# Minibinder design against a Campylobacterales receiver domain

The target was the cyclic-phosphate processing Receiver domain-containing protein from Campylobacterales.

Target sequence: MRCMEWKLYLDDIRTPKDPTFVISRTVKDAQNLILTCGVPMFISFDHDLGMDNTLKVHPSGYDFAKWLVEMDMDGIISIPKNFTFIVHSANPVGAENIRIYLHTYMEFKYNEVKAQ

Starting binder: MRALIEILFKNAQKLYNALRNYKEVKPALKEFKKALEKLYKETEDEEEKEILKKFAELIEKFAKADDEDERRRAFRDLFQNLVDEMEKEARSQ

This is the structural model for those sequences.
Amino acid sequence: MRCMEWKLYLDDIRTPKDPTFVISRTVKDAQNLILTCGVPMFISFDHDLGMDNTLKVHPSGYDFAKWLVEMDMDGIISIPKNFTFIVHSANPVGAENIRIYLHTYMEFKYNEVKAQ
Amino acid sequence: MRALIEILFKNAQKLYNALRNYKEVKPALKEFKKALEKLYKETEDEEEKEILKKFAELIEKFAKADDEDERRRAFRDLFQNLVDEMEKEARSQ
């Protein structure tokens, strides 16, 4: 049974106080969850997600945001109209980039051009 | 620069909506090309001219796409470049 309404917390270390969050420690884990369970209604993003065991930096929350849009454009997933998010990262540039990217896409997808 | 970004945004959104709604993309594409040409002739700012050349190339790549995968990738490049300009403008504010 697909998760109908769920919330994702993406962070390599921290755990949210709200126990209803599903936690992913890497972009790969978040991607696998979404491909299995569908897109969550809410995501709390971190930007910096640490390094792997080869000291290579893991894909960032920004890379994950780009992946979400790519999959939606390809029709593999569908980001719901009621989707919302916050960015809990202390990286102010990374956080703002995530916000601009996703807000722009959601505006493209769900807001009609000049129809109003 | 803000006016340029607004025009790029509006035209990219129209192109996206045409693609998403199975509408003819050619009218939106023609309008976008015309807007780029007009702005290129009107602007005296070299940075803006370089941005306009970049988007003209992105639009041409989109127009020449032979299949859905190539067209989708071309649009994604256009979208990424638009967001890149928006991100730069936000930092300069």
């Amino acid at each position: 049974m697909r998760c109908m309404e769920w919330k994702l917390y993406l962070d390599d270390i921290r755990t949210p106080k709200d126990p209803t969050f599903v936690i992913s420690r890497t972009v790969k884990d978040a991607q696998n969850l979404i491909l299995t369970c569908g897109v969550p209604m809410f995501i709390s993003f971190d930007h910096d997600l640490g390094m792997d065991n080869t000291l290579k930096v893991h894909p960032s929350g920004y890379d994950f945001a780009k992946w979400l849009v790519e999959m939606d454009m390809d029709g593999i997933i569908s980001i719901p109209k009621n989707f919302t998010f916050i960015v809990h990262s202390a990286n102010p540039v990374g956080a703002e980039n995530i916000r601009i990217y996703l807000h722009t896409y959601m505006e493209f997808k769900y807001n009609e051009v000049k129809a109003q | 620069m803000r006016a340029l970004i607004e025009i790029l945004f509006k035209n990219a959104q129209k192109l996206y909506n045409a693609l998403r709604n199975y509408k003819e993309v050619k009218p939106a594409l023609k309008e976008f090309k015309k807007a780029l040409e007009k702005l290129y002739k009107e602007t005296e700012d070299e940075e803006e001219k370089e941005i306009l050349k970049k988007f003209a190339e992105l639009i041409e790549k989109f127009a020449k796409a032979d299949d859905e995968d190539e067209r989708r990738r071309a649009f994604r490049d256009l979208f990424q470049n638009l967001v890149d300009e928006m991100e730069k403008e936000a930092r300069s504010q």

All structures, and all judgments of whether binding rose, fell or held, were computed rather than measured.

## The aromatic patch and its edges

The first variant introduced Y16N, L82Y and E87M into the binder, and the result was a large predicted decline in binding. Binder Tyr16, on helix 1, had hydrogen-bonded to target Tyr105 and lain against target Phe108 and Lys109; the shorter asparagine only grazed Phe108. On helix 4, Tyr82 gained contact with target Thr104 and Phe108, while Met87 lost the glutamate's hydrogen bond to target Tyr62. The losses apparently outweighed the gain, and the starting design remained the incumbent, the best so far.

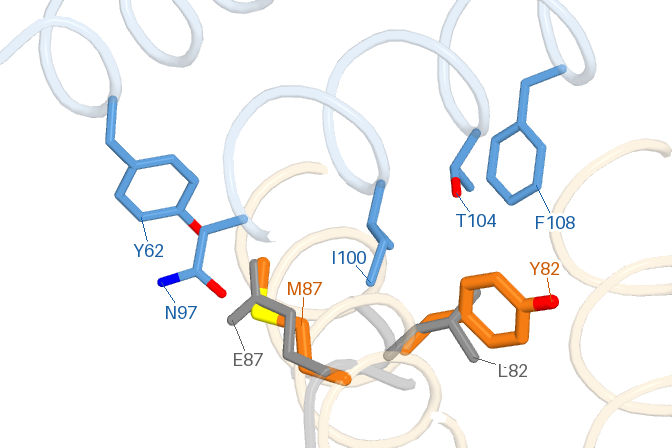
E87M and L82Y beside target Tyr62, Asn97, Ile100, Thr104 and Phe108, with old side chains gray, new ones orange and target residues blue. Only one of the repeated predictions is pictured each time, with dashes for its possible hydrogen bonds; the text goes by what most predictions agree on, which may be fewer bonds.

With R72Q and V83W in place, predicted binding fell sharply. Both sites lay on binder helix 4, where Arg72 had formed a salt bridge with target Asp74 and Val83 had nestled against target Tyr101 and Thr104. No reliable complex emerged. Glutamine lacks the charge, and tryptophan may have been too large for the valine's space.

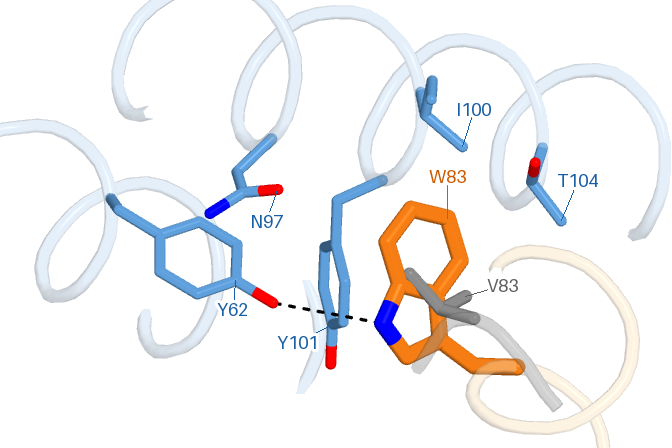
V83W with target Tyr62, Asn97, Ile100, Tyr101 and Thr104.

For Q13A and N17Q, predicted affinity showed no real departure from the incumbent. Binder Ala13 still touched target Phe108 but gave up the glutamine's hydrogen bonds to the backbone of target Glu107 and Asn111. One helical turn away, Gln17 bonded to the backbone of target Phe108 and Lys109, possibly compensating. Neither mutation was kept.

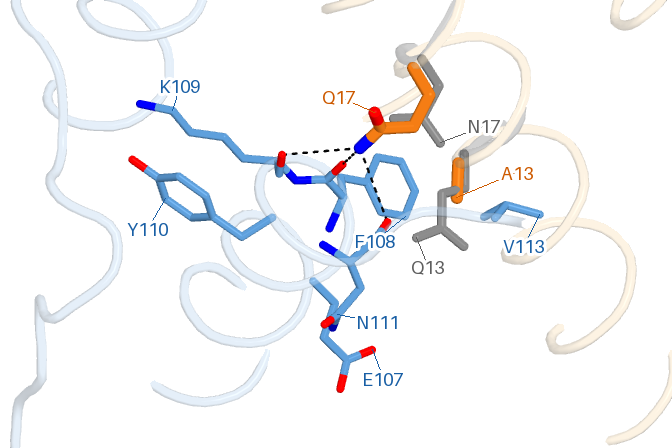
Q13A and N17Q near target Glu107, Phe108, Lys109, Asn111 and Val113.

Q13F and E87Q moved predicted binding upward. Binder Phe13 exchanged those same backbone hydrogen bonds for ring contacts with target Phe108 and Asn111. Gln87 preserved the bond to target Tyr62 and added one to the backbone of target Asn97, which fits an amide's ability to donate as well as accept. Either mutation could have supplied the gain, and both passed into the new incumbent.

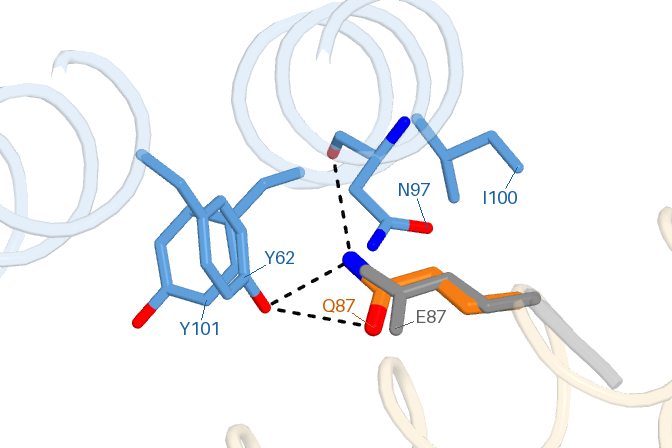
E87Q among target Tyr62, Asn97, Ile100 and Tyr101.

## The nonpolar core between helices 1 and 4

What A12W, F75I and V83S did to predicted binding was weaken it greatly. Binder Ala12 and Phe75 had both met target Phe108, with Phe75 also reaching target Met73. The variant could not be placed with confidence. Crowding at position 12, loss of the ring at 75 and a polar serine beside target Tyr101 were all plausible causes.

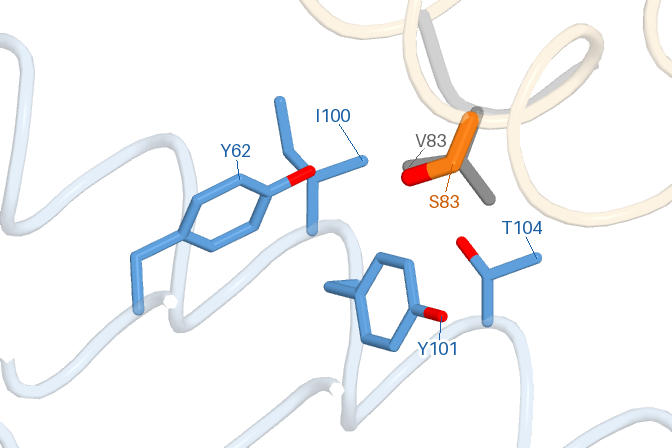
V83S with target Tyr62, Ile100, Tyr101 and Thr104.

After F9V, Y16D and Q87R, the binder was expected to hold the target far more loosely than the incumbent did. It also adopted a different pose. Binder Val9 met target Met73, whereas Phe9 had covered target Thr104, Glu107 and Phe108. Asp16 paired with target Lys66, and Arg87 lost the glutamine's hydrogen bonds. The new salt bridge was evidently no substitute for the earlier fit.

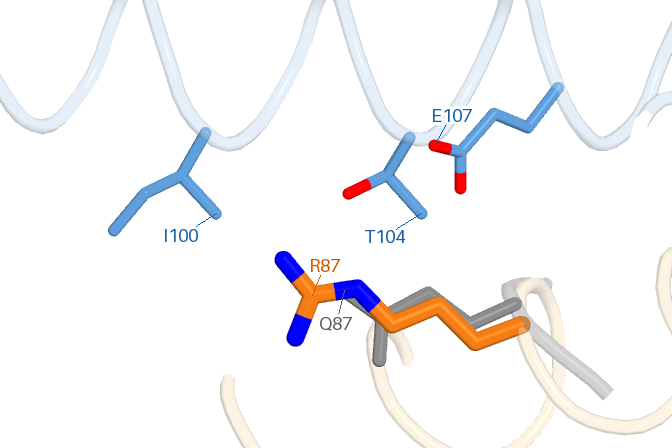
Q87R near target Ile100, Thr104 and Glu107, with the old binder laid onto the new pose.

Introducing A12L and R72Y brought a decline in predicted binding. Binder Leu12 touched target Phe108 as alanine had, so its extra bulk reached no new partner. Tyr72 gave up the salt bridge to target Asp74 and merely brushed target Met73. The lost charge pair was a likely cost, although the leucine could also have contributed.

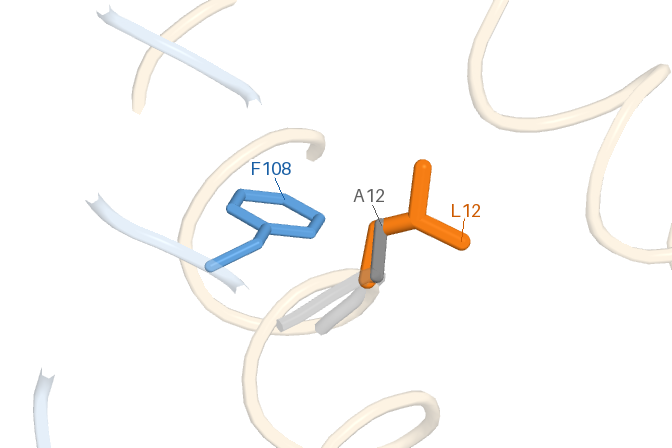
A12L against target Phe108.

With F9G, F79M and V83Q in place, modelled binding fell steeply. No dependable pose was found. Binder Phe79 had occupied the middle of the interface, among target Met73, Tyr101, Thr104, Tyr105 and Phe108, and a flexible methionine may not replace a flat ring there. The variant also stripped the side chain from position 9 and made position 83 polar, so the causes could not be separated.

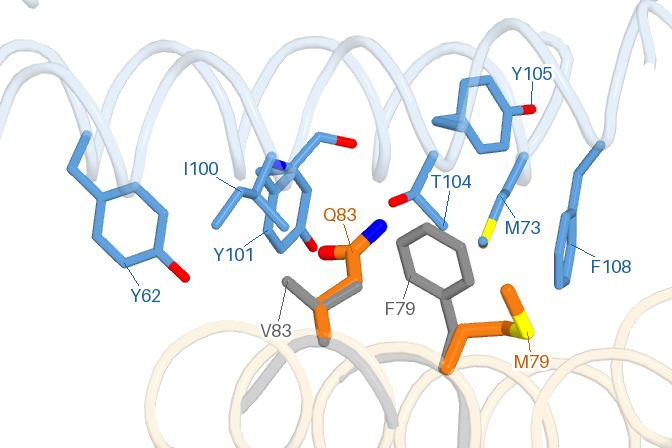
F79M and V83Q, laid onto the earlier design's pose, near target Met73, Tyr101, Thr104, Tyr105 and Phe108.

The affinity computed for F9E and Q80M was about that of the incumbent. Binder Glu9 retained contact only with target Phe108. Met80 surrendered the glutamine's hydrogen bonds to target Tyr62 and Tyr101 and sat loosely near the surface. These losses suggested that neither the ring at 9 nor the amide at 80 was essential, but the incumbent stayed.

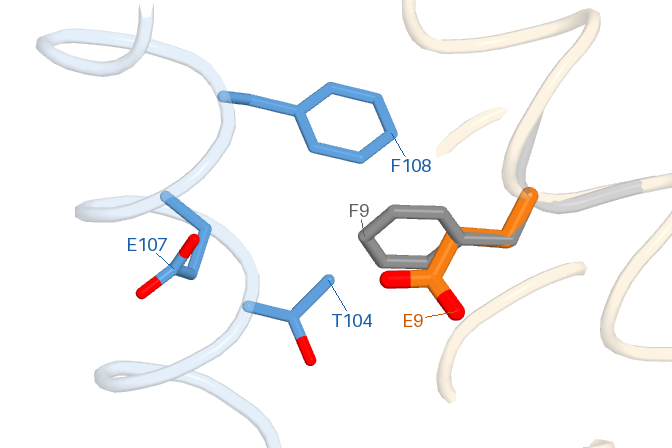
F9E beside target Thr104, Glu107 and Phe108.

For F9M, Y16W and F79D, the predicted direction was steeply downward. The binder again had no convincing placement. Asp79 would have put a charge among the target's methionine and aromatic rings, where shedding water is costly. That was a plausible cause, though tryptophan may also have fitted poorly where Tyr16 had bonded to target Tyr105.

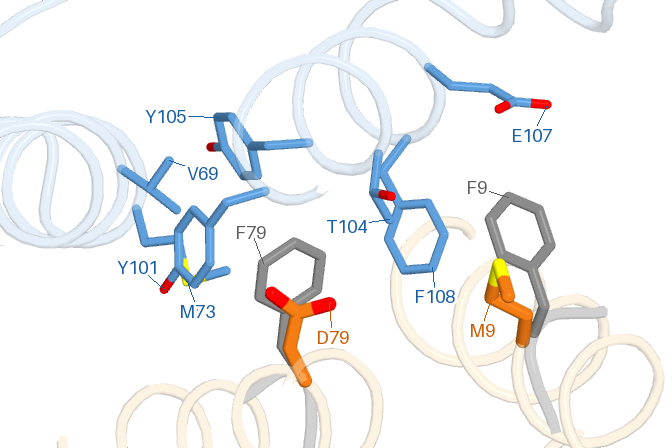
F79D and F9M, laid onto the earlier design's pose, near target Met73, Tyr101, Thr104, Tyr105, Glu107 and Phe108.

## Around target Tyr105 and Asp74

The effect of F9K, Y16F and Q87A was to leave predicted binding about where it was. Binder Lys9 formed a salt bridge with target Glu107, while Ala87 lost the bonds to target Tyr62 and Asn97. Phe16 could not hydrogen-bond to target Tyr105, yet its ring still rested against that residue and target Met73, Phe108 and Lys109. The ring thus seemed more important than the hydroxyl, although gains and losses may have cancelled. The variant was not adopted.

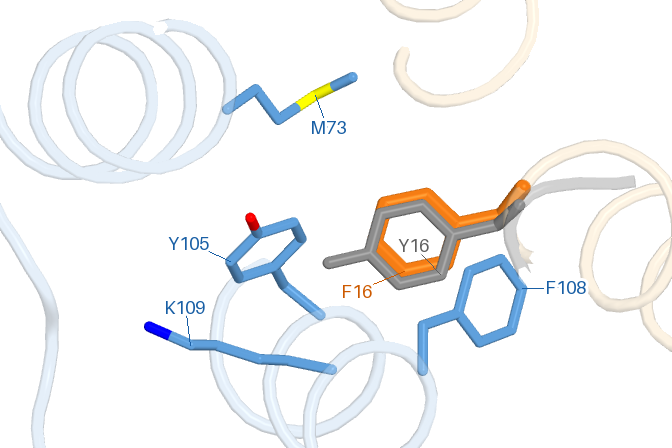
Y16F against target Met73, Tyr105, Phe108 and Lys109.

After Y16F, R72Y and R76K, the modelled grip was looser than the incumbent's. Binder Lys76 kept the arginine's salt bridge to target Asp74 and added one to target Glu70. However, Tyr72 traded its Asp74 pairing for contact with target Met73, and this time Phe16 reached only target Phe108. A second decline involving R72Y supported a role for Arg72 without isolating it.

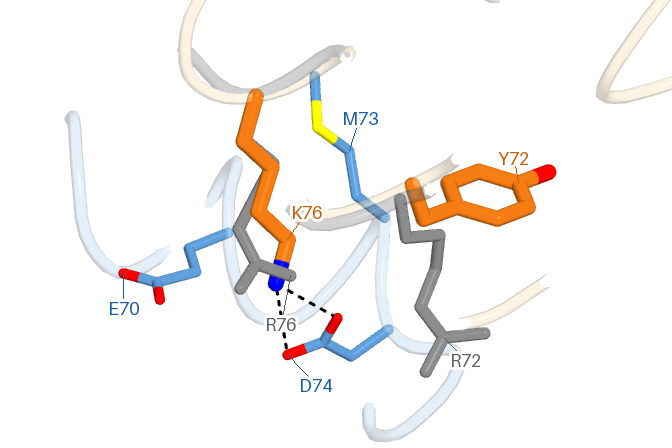
R76K and R72Y facing target Glu70, Met73 and Asp74.

Introducing Y16N and L82F produced a large drop in predicted binding. Binder Asn16 bonded to the backbone of target Phe108 but left target Tyr105 and Lys109. Phe82 gained contact with target Thr104 and Phe108, while the bridge from binder Arg72 to target Asp74 disappeared. As in the first variant, a ring was removed at 16 and added at 82, and either change could have done the harm.

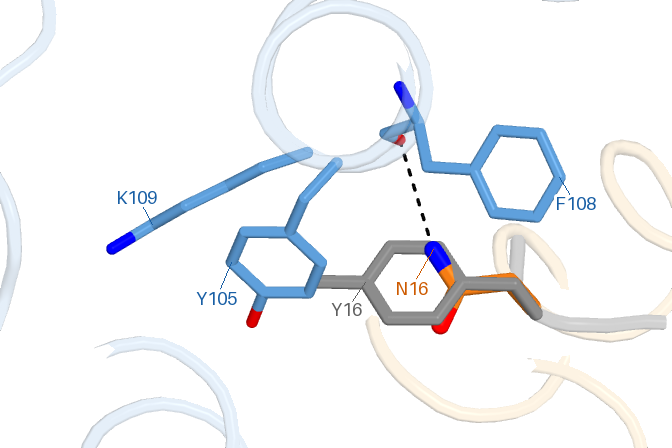
Y16N near target Tyr105, Phe108 and Lys109.

With R20D, F79Y and R91M in place, computed binding fell a long way. No trustworthy pose remained. Binder Arg20 had paired with target Asp72, which aspartate would repel, while Arg91 had only skimmed target Val93 and Asn97. Tyr79 added just a hydroxyl to the central ring, but that group may have found neither room nor a partner.

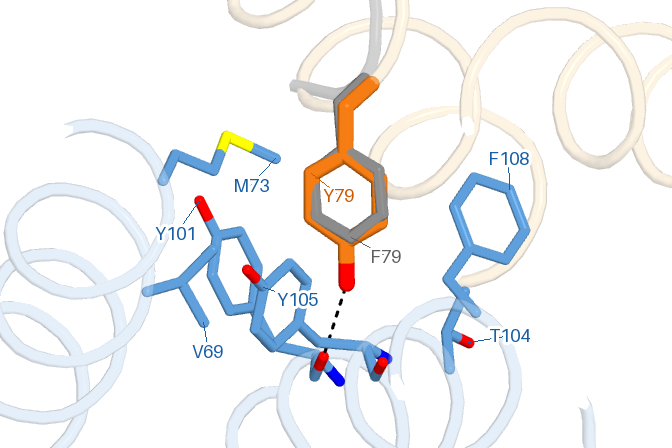
F79Y with target Val69, Met73, Tyr101, Thr104, Tyr105 and Phe108.

## The target's C-terminal tail and the helix 4 surface

F9K, K10Y and R91Q gave an improvement in predicted affinity over the incumbent. Binder Lys9 paired with target Glu107 and touched target Phe108 and Val113. Tyr10 lay against target Lys114 and Ala115, where the old lysine had made no lasting contact, and Gln91 settled onto target Val93. Binder Phe13 also reached target Val113, and Asn17 bonded to target Asn111. Broader coverage of the target's tail probably helped, though no single mutation could be credited. All three were carried forward.

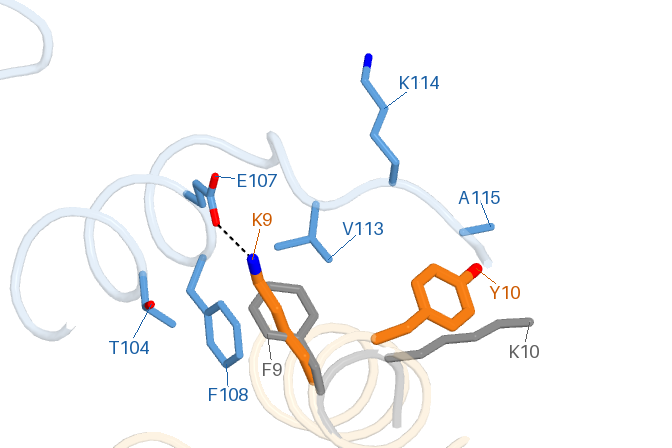
F9K and K10Y along target Glu107, Phe108, Val113, Lys114 and Ala115.

R20K, A90R and Q91S moved predicted binding in neither direction. Binder Lys20 preserved the hydrogen bond to the backbone of target Lys109, and Arg90 gained a salt bridge with target Glu96. Meanwhile Ser91 let go of target Val93, and binder Asn17 lost its bond to target Asn111. These changes may have balanced, and the incumbent stood.

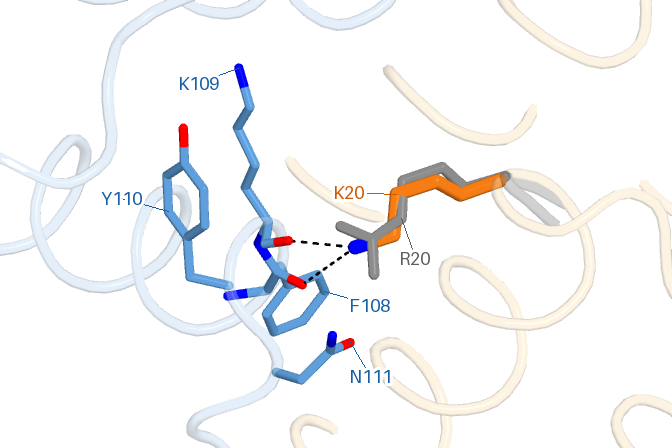
R20K beside target Phe108, Lys109, Tyr110 and Asn111.

E6G and V83I left modelled binding essentially as it was. Binder Gly6 lost the glutamate's contact with target Gln116. Ile83 met target Tyr101 and Thr104 just as valine had. Unlike tryptophan, serine or glutamine, isoleucine keeps valine's branched, nonpolar character at a similar size, which may explain why it was tolerated. Neither mutation was retained.

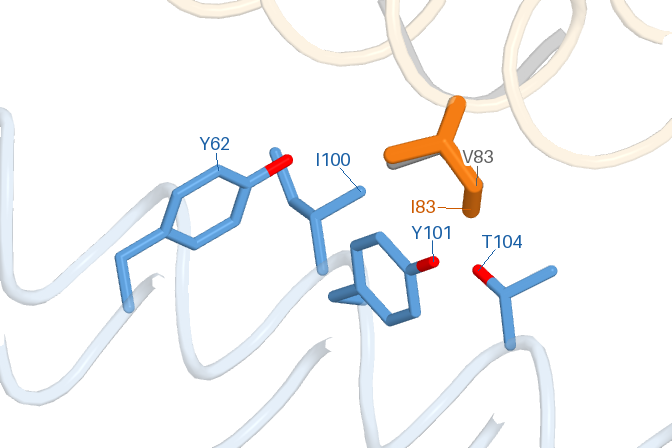
V83I against target Tyr62, Ile100, Tyr101 and Thr104.

## What the predictions favor

The best design carried F9K, K10Y, Q13F, E87Q and R91Q. It was predicted to bind far better than the starting design, with a confidently modelled interface.

Final binder: MRALIEILKYNAFKLYNALRNYKEVKPALKEFKKALEKLYKETEDEEEKEILKKFAELIEKFAKADDEDERRRAFRDLFQNLVDEMQKEAQSQ

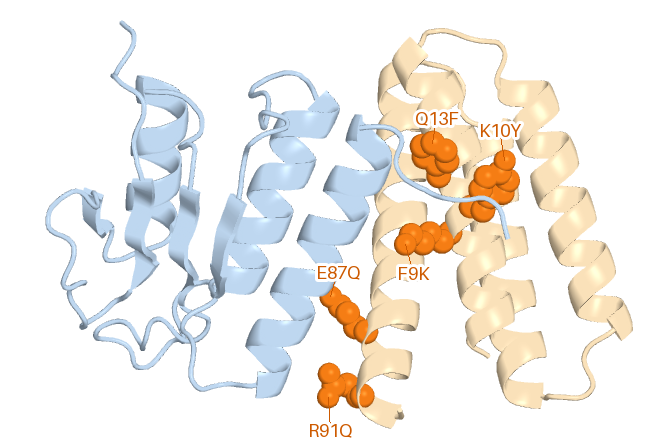
The final complex, with the target pale blue, the binder pale orange and side chains that differ from the start as orange spheres.

Every variant combined mutations, so the preferences at individual positions are inferences. The predictions favored a nonpolar core against target Met73, Tyr101, Thr104, Tyr105 and Phe108. On the binder, this meant phenylalanine at 75 and 79, tyrosine or perhaps phenylalanine at 16, alanine at 12, and valine or isoleucine at 83.

Around that core, they favored positive charges at binder positions 72 and 76 facing target Asp74, and glutamine at 87 bonding to target Tyr62 and Asn97. Both gains included a new aromatic residue, at 13 or 10, directed toward the target's tail, and the second also brought Lys9 to target Glu107. Binder positions 6, 80 and 91 appeared more permissive.

The changes to avoid were those that recurred in variants predicted to bind worse: replacing binder Phe79 or Arg72, putting a small polar residue at 16, enlarging 12, adding a ring at 82, or making 83 polar or very bulky.